Student: Which surface does this minibinder cover on its target, a SnoaL-like domain-containing protein from Flavobacteriaceae?

The target: MKYKLGFITLMILSCLATKAQEKTDFEKLYNVIEVFKTAFVDSTKEQQFYDLFLHDSITWASVYEGKTKEHLKNKDNYQSSFSSTFKNFYTWIKKDGNYKESFYNIIINKENNHATISFDYTFEKKGDIQNWGKEYWTLLKVEEDWKIASVLWTMNYQNIEQCPFTNNSYYRE

The starting binder: SVLDDLDYEEVDVNAGKIKYYIYFTDDGIYIKKEGSNTIFKYDDNKFVLEEKGDDSNIEKLYAQSKFTIMHFFGIPL

The two are predicted to dock like this:
Amino acid sequence: MKYKLGFITLMILSCLATKAQEKTDFEKLYNVIEVFKTAFVDSTKEQQFYDLFLHDSITWASVYEGKTKEHLKNKDNYQSSFSSTFKNFYTWIKKDGNYKESFYNIIINKENNHATISFDYTFEKKGDIQNWGKEYWTLLKVEEDWKIASVLWTMNYQNIEQCPFTNNSYYRE
Amino acid sequence: SVLDDLDYEEVDVNAGKIKYYIYFTDDGIYIKKEGSNTIFKYDDNKFVLEEKGDDSNIEKLYAQSKFTIMHFFGIPL
């Protein structure tokens, strides 16, 4: 009985330590999101933005979807996919300022060494939604830091289809 | 050309079959398709022909370049 009780206590402490590590990892993953968002409005955060990514050549790519895709497919010179770098993107937002990305319906799926983050997004200039869609990140744990290994998103233009998941745009008929 | 000595960033379109060069400068953002001498400029919500090359269909090239800028930078032009 005495050794069985000590063994049970040790197992309970091991479970508590595992839960504490899991909570810390989710906090780190939410911090990746927070740093990404903050860097949009604060150009002094440029290096912190670049440090979110595994390396300079991670997949950074998108396609049109929905009514935007159907509208643009009917035009001459339709372009079916786009790929660039996060550095090109940040140079743009730094140069022309007043951009913001908002995140909605965030889903984090975490394992010990890899994770995914998916969400709905809006991309805004001076408070006006320019485009919106769905975004998906893959991440790897490197040392004790979570690094973004790929970024994929879909794009809808607000002037073709109003964003369905914000109250400000949705209820102003 | 004002772009001859400037650094540029590469972007890929249509699963890498088409490449564009984007130049971030103090007086605007320029875009040029790989293999073309025609240059377009984005500045202050305007997208204009900056320098005409010898491309056979400038109107198509303008539309392609405009959609590339619109997509990568999230701007409806």

Tutor: It covers the target's loop around Gln79 to Ser84, a helix bearing Asn88, Trp92 and Lys95, and strands carrying Tyr64, Met155 and Tyr157. The binder's first strand pairs with that loop, while its helix and tail lie against aromatic side chains. All structures and binding effects here are computed from modelled interfaces, not measured.

Student: Should the F24L+F73E candidate be considered a downgrade from the starting design?

Tutor: Yes, a predicted downgrade, with no reliable pose. Both binder phenylalanines rest against the target's Trp92, and Phe24 also meets Thr91. Shrinking one and charging the other plausibly weakens this hydrophobic patch.

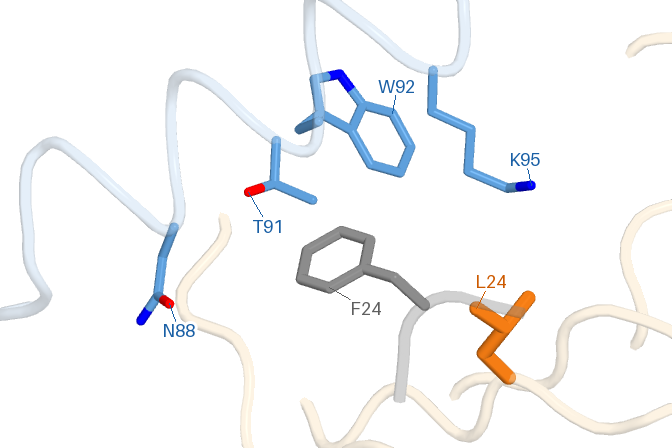
F24L overlaid on the earlier pose near target Asn88, Thr91, Trp92 and Lys95, with the old side chain gray, the new one orange and target residues blue. In every panel, a dashed line is a polar contact in that particular model; the discussion ignores those that don't recur across predictions.

Student: Does K60H+H71M+G74T improve or worsen binding?

Tutor: It is predicted to worsen it, and placement becomes uncertain. The binder's Lys60 has no steady partner, but its His71 hydrogen-bonds to target Ser62 and Tyr64, which methionine cannot reproduce. The backbone of binder Gly74 bonds to target Asn131 and may need glycine's flexibility.

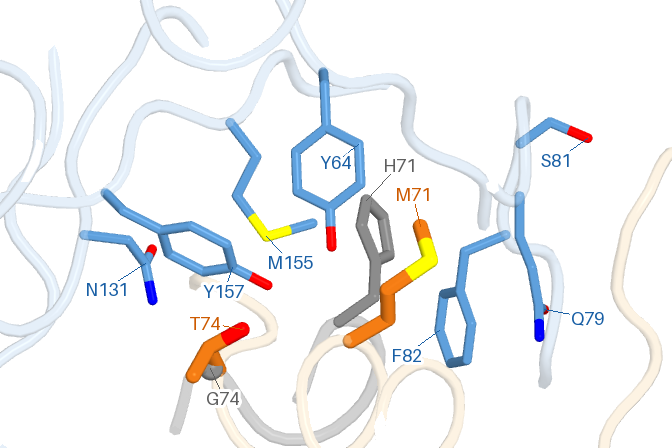
H71M and G74T near target Tyr64, Phe82, Asn131 and Met155.

Student: Could E9L+A15H weaken the interaction?

Tutor: Yes, it likely does, and no convincing pose emerges. Binder Glu9 lies against target Asn88, and binder Ala15 makes a backbone hydrogen bond to target Ser81. Leucine removes a charge and histidine might crowd the strand pairing, but their effects can't be separated.

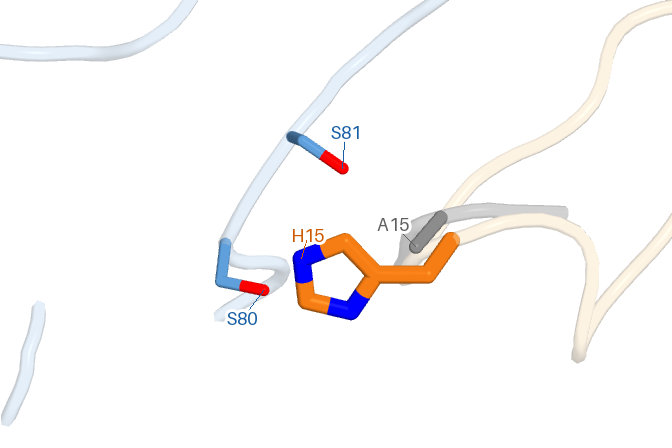
A15H beside target Ser80 and Ser81.

Student: How's binding affected by Y20F+K60V?

Tutor: Negatively, in the prediction, and the docking is uncertain. Phenylalanine lacks the hydroxyl through which binder Tyr20 bonds to target Gln79. That is a plausible cost, although valine could also unsettle the binder's helix at position 60.

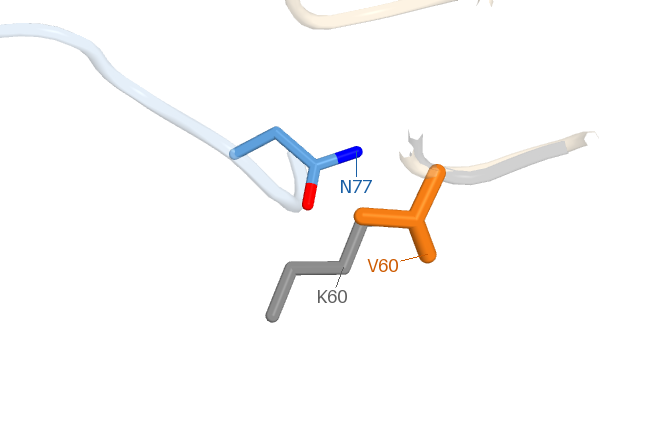
K60V overlaid on the earlier pose near target Asn77.

Student: Is F24L+F73D a downgrade from the running best?

Tutor: Yes, a predicted downgrade, again without a dependable pose. Aspartate, like glutamate, seems a poor substitute for a ring against the target's Trp92. Both candidates share F24L, though, so the charge may not be responsible.

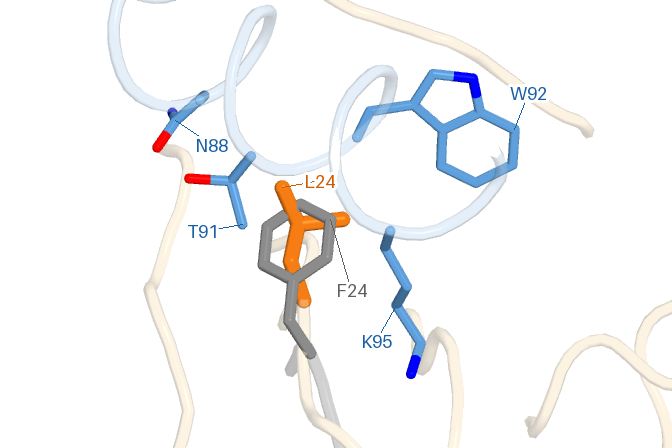
F24L overlaid on the earlier pose beside target Thr91 and Trp92.

Student: Can you tell me whether T25I+F73Y improves or worsens binding?

Tutor: Neither; it looks neutral in the model. Binder Tyr73 keeps the ring contact with target Trp92. Binder Ile25 only grazes target Lys95, where Thr25 makes a backbone hydrogen bond, so that bond seems dispensable.

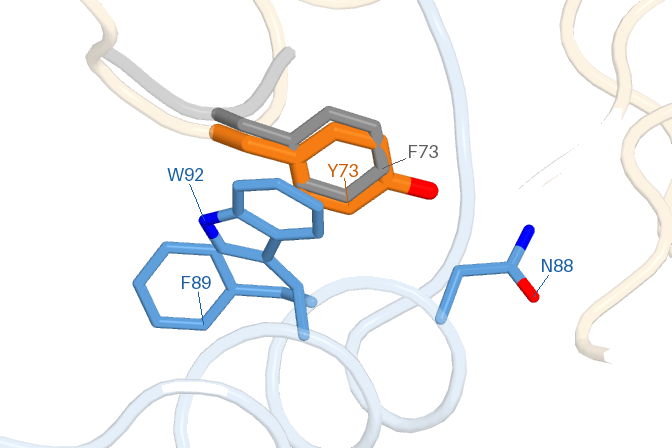
F73Y near target Asn88, Phe89 and Trp92.

Student: Could V13I+F73L+I75L weaken the interaction?

Tutor: Unlikely; it is expected to stay similar. Binder Ile13 still meets target Gln79 and Phe82, and Leu73 still meets Trp92, so an aromatic ring seems optional there. Leu75 trades the target's Trp92 for Gln130. Binder Phe67 gains aromatic neighbours, while binder Tyr42, Gln64 and Pro76 lose contacts. The starting design remains the running best.

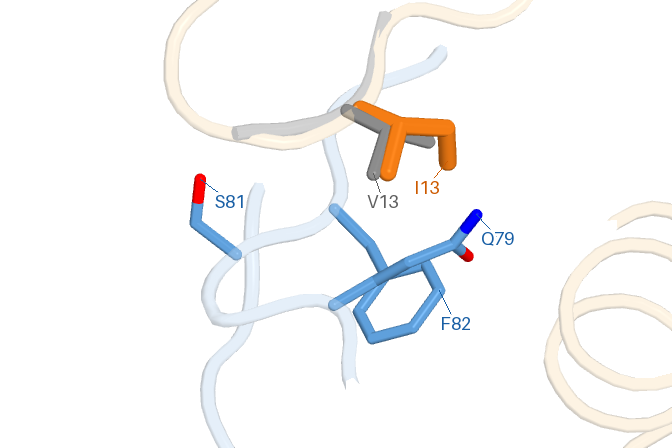
V13I beside target Gln79, Ser81 and Phe82.

Student: How's binding affected by S56D+H71Y?

Tutor: Negatively, by prediction, with no settled pose. Binder Ser56 has no stable target contact, so suspicion falls on His71. It fits among target Tyr64, Phe82 and Met155 while bonding to Ser62, and tyrosine may be too long to do the same.

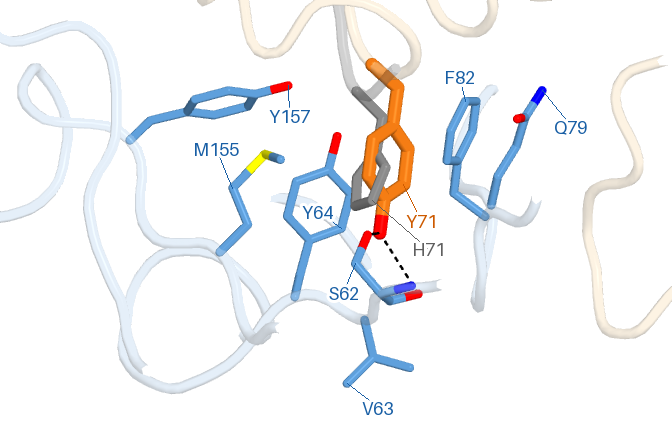
H71Y among target Ser62, Tyr64, Phe82 and Met155.

Student: Should E9D+Y42M count as a downgrade?

Tutor: Yes, it is predicted to be one, and its position on the target is unclear. Aspartate shortens the binder's reach toward target Asn88, and methionine removes the Tyr42 ring that meets target Trp92. Either could matter.

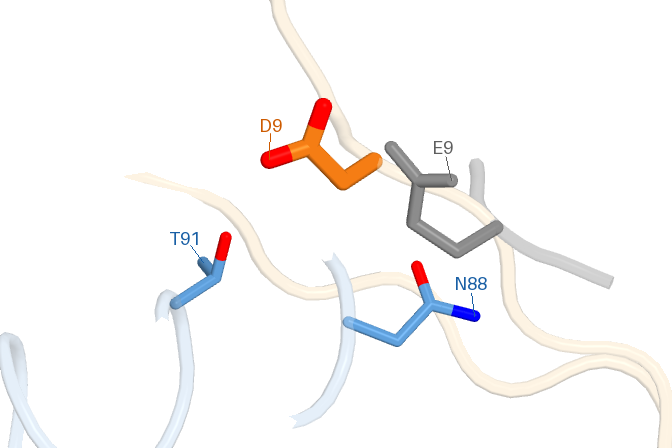
E9D overlaid on the earlier pose near target Asn88 and Thr91.

Student: Does Y42R+I75K improve or worsen binding?

Tutor: It should worsen it, and the model cannot place the binder reliably. Binder Tyr42 and Ile75 both touch target Trp92. Putting positive charges at this largely nonpolar patch may cost too much in lost hydration.

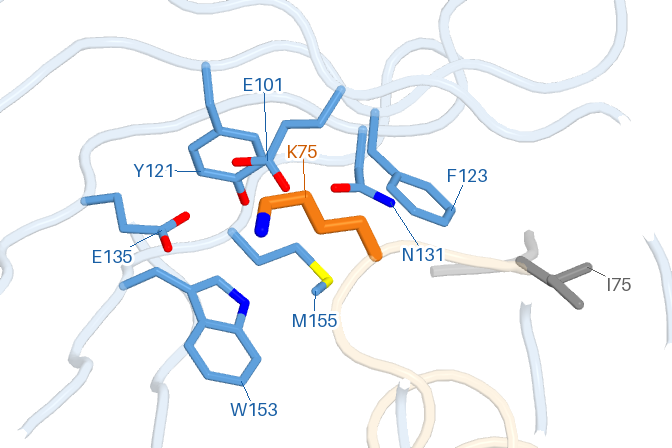
I75K overlaid on the earlier pose near target Tyr121, Phe123, Trp153 and Met155.

Student: Could E9H+Y42L weaken the interaction?

Tutor: Yes, that is the prediction, with an uncertain pose. The binder residues facing target Asn88 and Trp92 again change together. Leucine keeps position 42 hydrophobic, which is either insufficient or outweighed by the histidine.

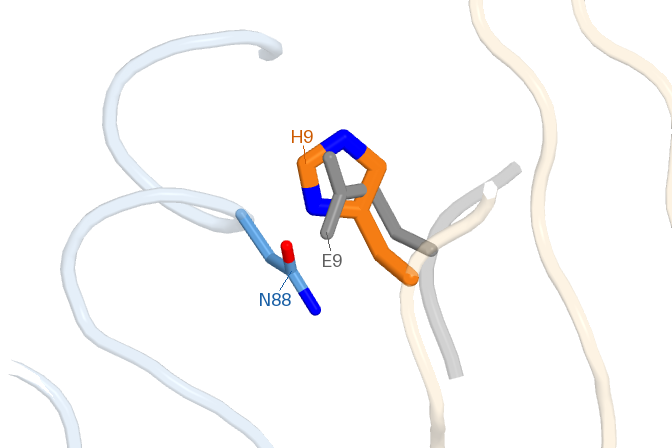
E9H beside target Asn88.

Student: How's binding affected by F67M+P76L?

Tutor: Positively, by a large predicted margin, making this the running best. Binder Phe67 lies against target Leu72 and Lys75, whereas Met67 settles among Tyr64, Asn77, Tyr78, Gln79 and Phe82. Its flexible chain may suit that aromatic recess. Binder Leu76 keeps proline's contact with target Gln130, adds a backbone hydrogen bond to it, and reaches Tyr157 and Asn159. Unlike proline, leucine has a backbone NH to donate. The credit belongs to the pair.

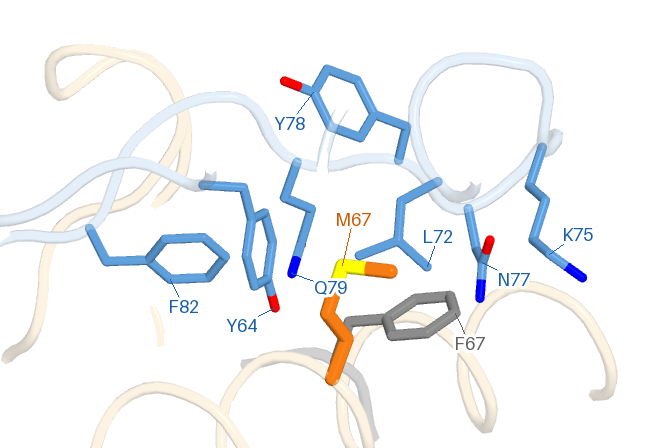
F67M among target Tyr64, Leu72, Lys75, Tyr78 and Phe82.

Student: Is Y42R+M70P a downgrade from that running best?

Tutor: Yes, a large predicted downgrade, without a trustworthy pose. Binder Tyr42 now bonds to target Asp96 besides touching Trp92, and binder Met70 rests on target Tyr157. Both side chains are replaced, and proline probably distorts the binder's helix.

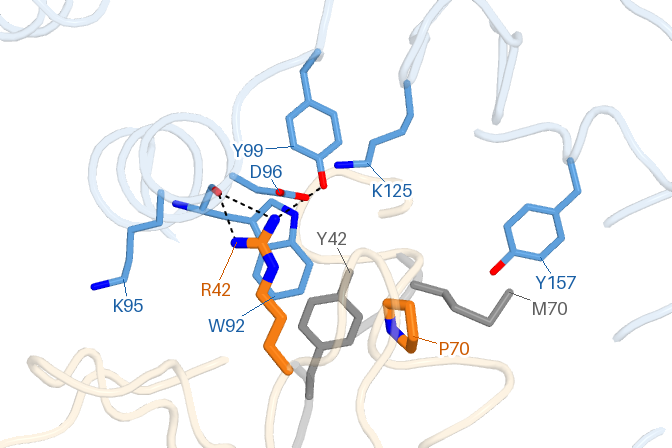
Y42R and M70P near target Trp92, Asp96 and Tyr157.

Student: Does Y42P+Q64S+F73L improve or worsen binding?

Tutor: It is predicted to worsen it greatly, leaving the pose in doubt. Proline may disrupt the binder's strand at 42, and serine is short for Gln64's contacts with target Asn77 and Gln79. F73L, facing target Trp92, is tolerated in an earlier combination, so it is a weaker suspect.

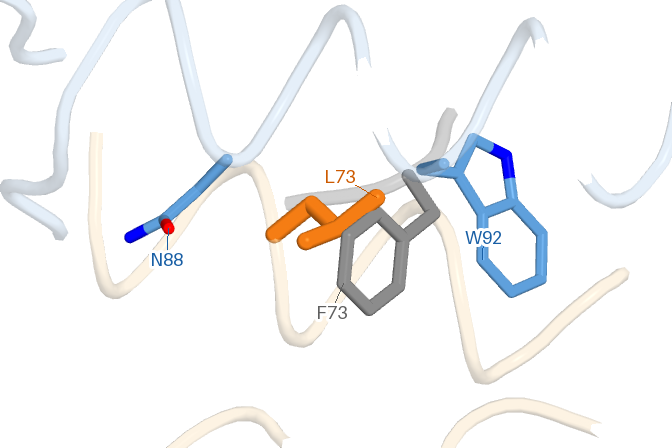
F73L overlaid on the earlier pose beside target Asn88 and Trp92.

Student: Could Y42R+G74R weaken the interaction?

Tutor: Yes, the predicted loss is large. Binder Arg42 gives up target Trp92 and Asp96 and just brushes Tyr99. Binder Arg74 keeps the backbone bond to target Asn131, adds bonds to Tyr121 and Asn131, and reaches Trp92, Phe123, Trp153 and Met155. Contacts shift elsewhere too. These new interactions alone don't explain the result; burying arginine's charge or losing the tyrosine may outweigh them.

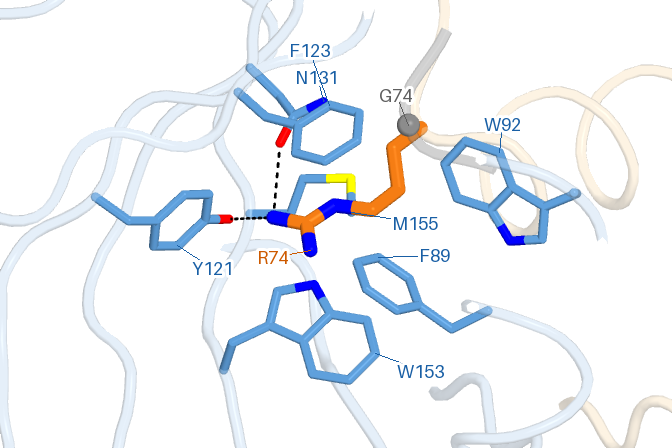
G74R among target Trp92, Tyr121, Phe123, Asn131 and Trp153.

Student: How's binding affected by E9Y+N14T+A63S?

Tutor: Positively, in the prediction, so this becomes the running best. The pose shifts. Binder Thr14 pairs its backbone with target Ser83, whereas Asn14 pairs with Ser81, and binder Asp12 moves from Ser83 to Ser84 and Asn88. Threonine favors strands and may support this new register. Binder Tyr9 meets target Thr91 instead of Asn88, and Ser63 only skims target Asp76 and Asn77. No substitution is isolated.

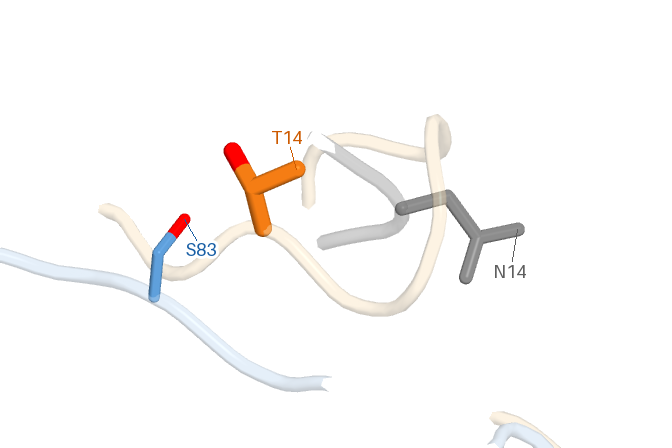
N14T beside target Ser83, with the old binder laid onto the new pose.

Student: Should Y9E+I18N be considered a downgrade?

Tutor: No, a predicted upgrade, and it is carried forward. Restored binder Glu9 keeps the contact with target Thr91 and forms a salt bridge with Lys95, which it lacks in the starting pose. Binder position 18 hardly touches target Gln79 before or after. The salt bridge is the likelier explanation, though Asn18 may contribute.

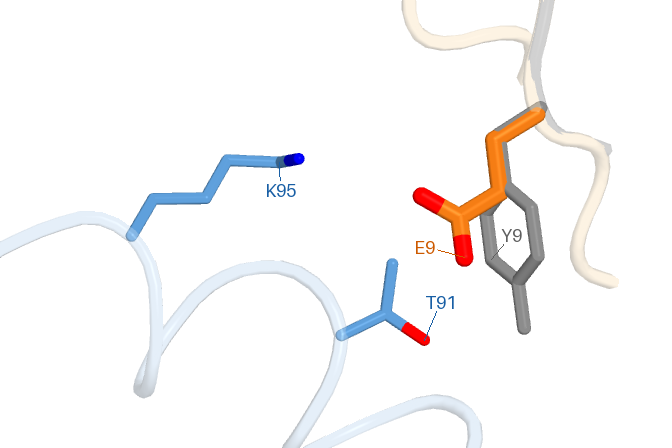
Y9E beside target Thr91 and Lys95.

Student: Which design is best overall?

Tutor: That last candidate, which differs from the start by N14T+I18N+A63S+F67M+P76L. Its modelled interface is confident, and it is predicted to bind far better.

Its sequence: SVLDDLDYEEVDVTAGKNKYYIYFTDDGIYIKKEGSNTIFKYDDNKFVLEEKGDDSNIEKLYSQSKMTIMHFFGILL

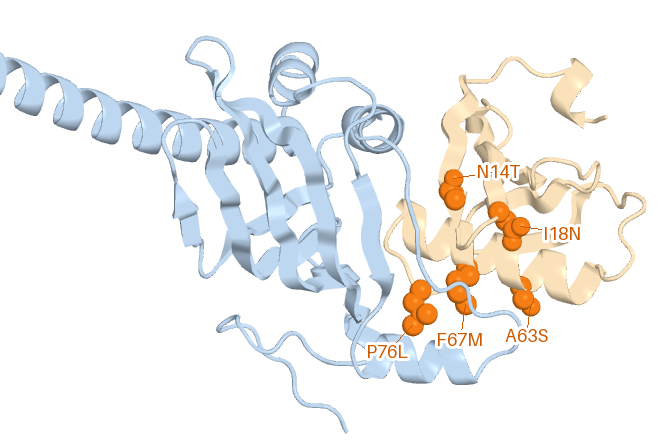
The final complex, with the target pale blue, the binder pale orange and side chains that differ from the start as orange spheres.

Student: What does this target want from a binder?

Tutor: The predictions favor a strand whose backbone pairs along target Ser81 to Ser84, here with threonine at binder position 14 and glutamate at 9 reaching target Lys95. They favor methionine at binder 67, among target Tyr64, Tyr78 and Phe82, together with leucine at 76 near target Tyr157. Binder His71 supplies a compact polar ring for target Ser62, and binder Tyr20 a hydroxyl for target Gln79. Around target Trp92, they favor hydrophobic side chains: phenylalanine at binder 24, and phenylalanine, tyrosine or leucine at 73.

They disfavor candidates with charges at binder 73 to 75, prolines in the binder's helix or strands, or replacements for its Tyr42, His71 or Gly74. Each of those comes with other substitutions, so these are cautions about combinations rather than firm rules for single positions.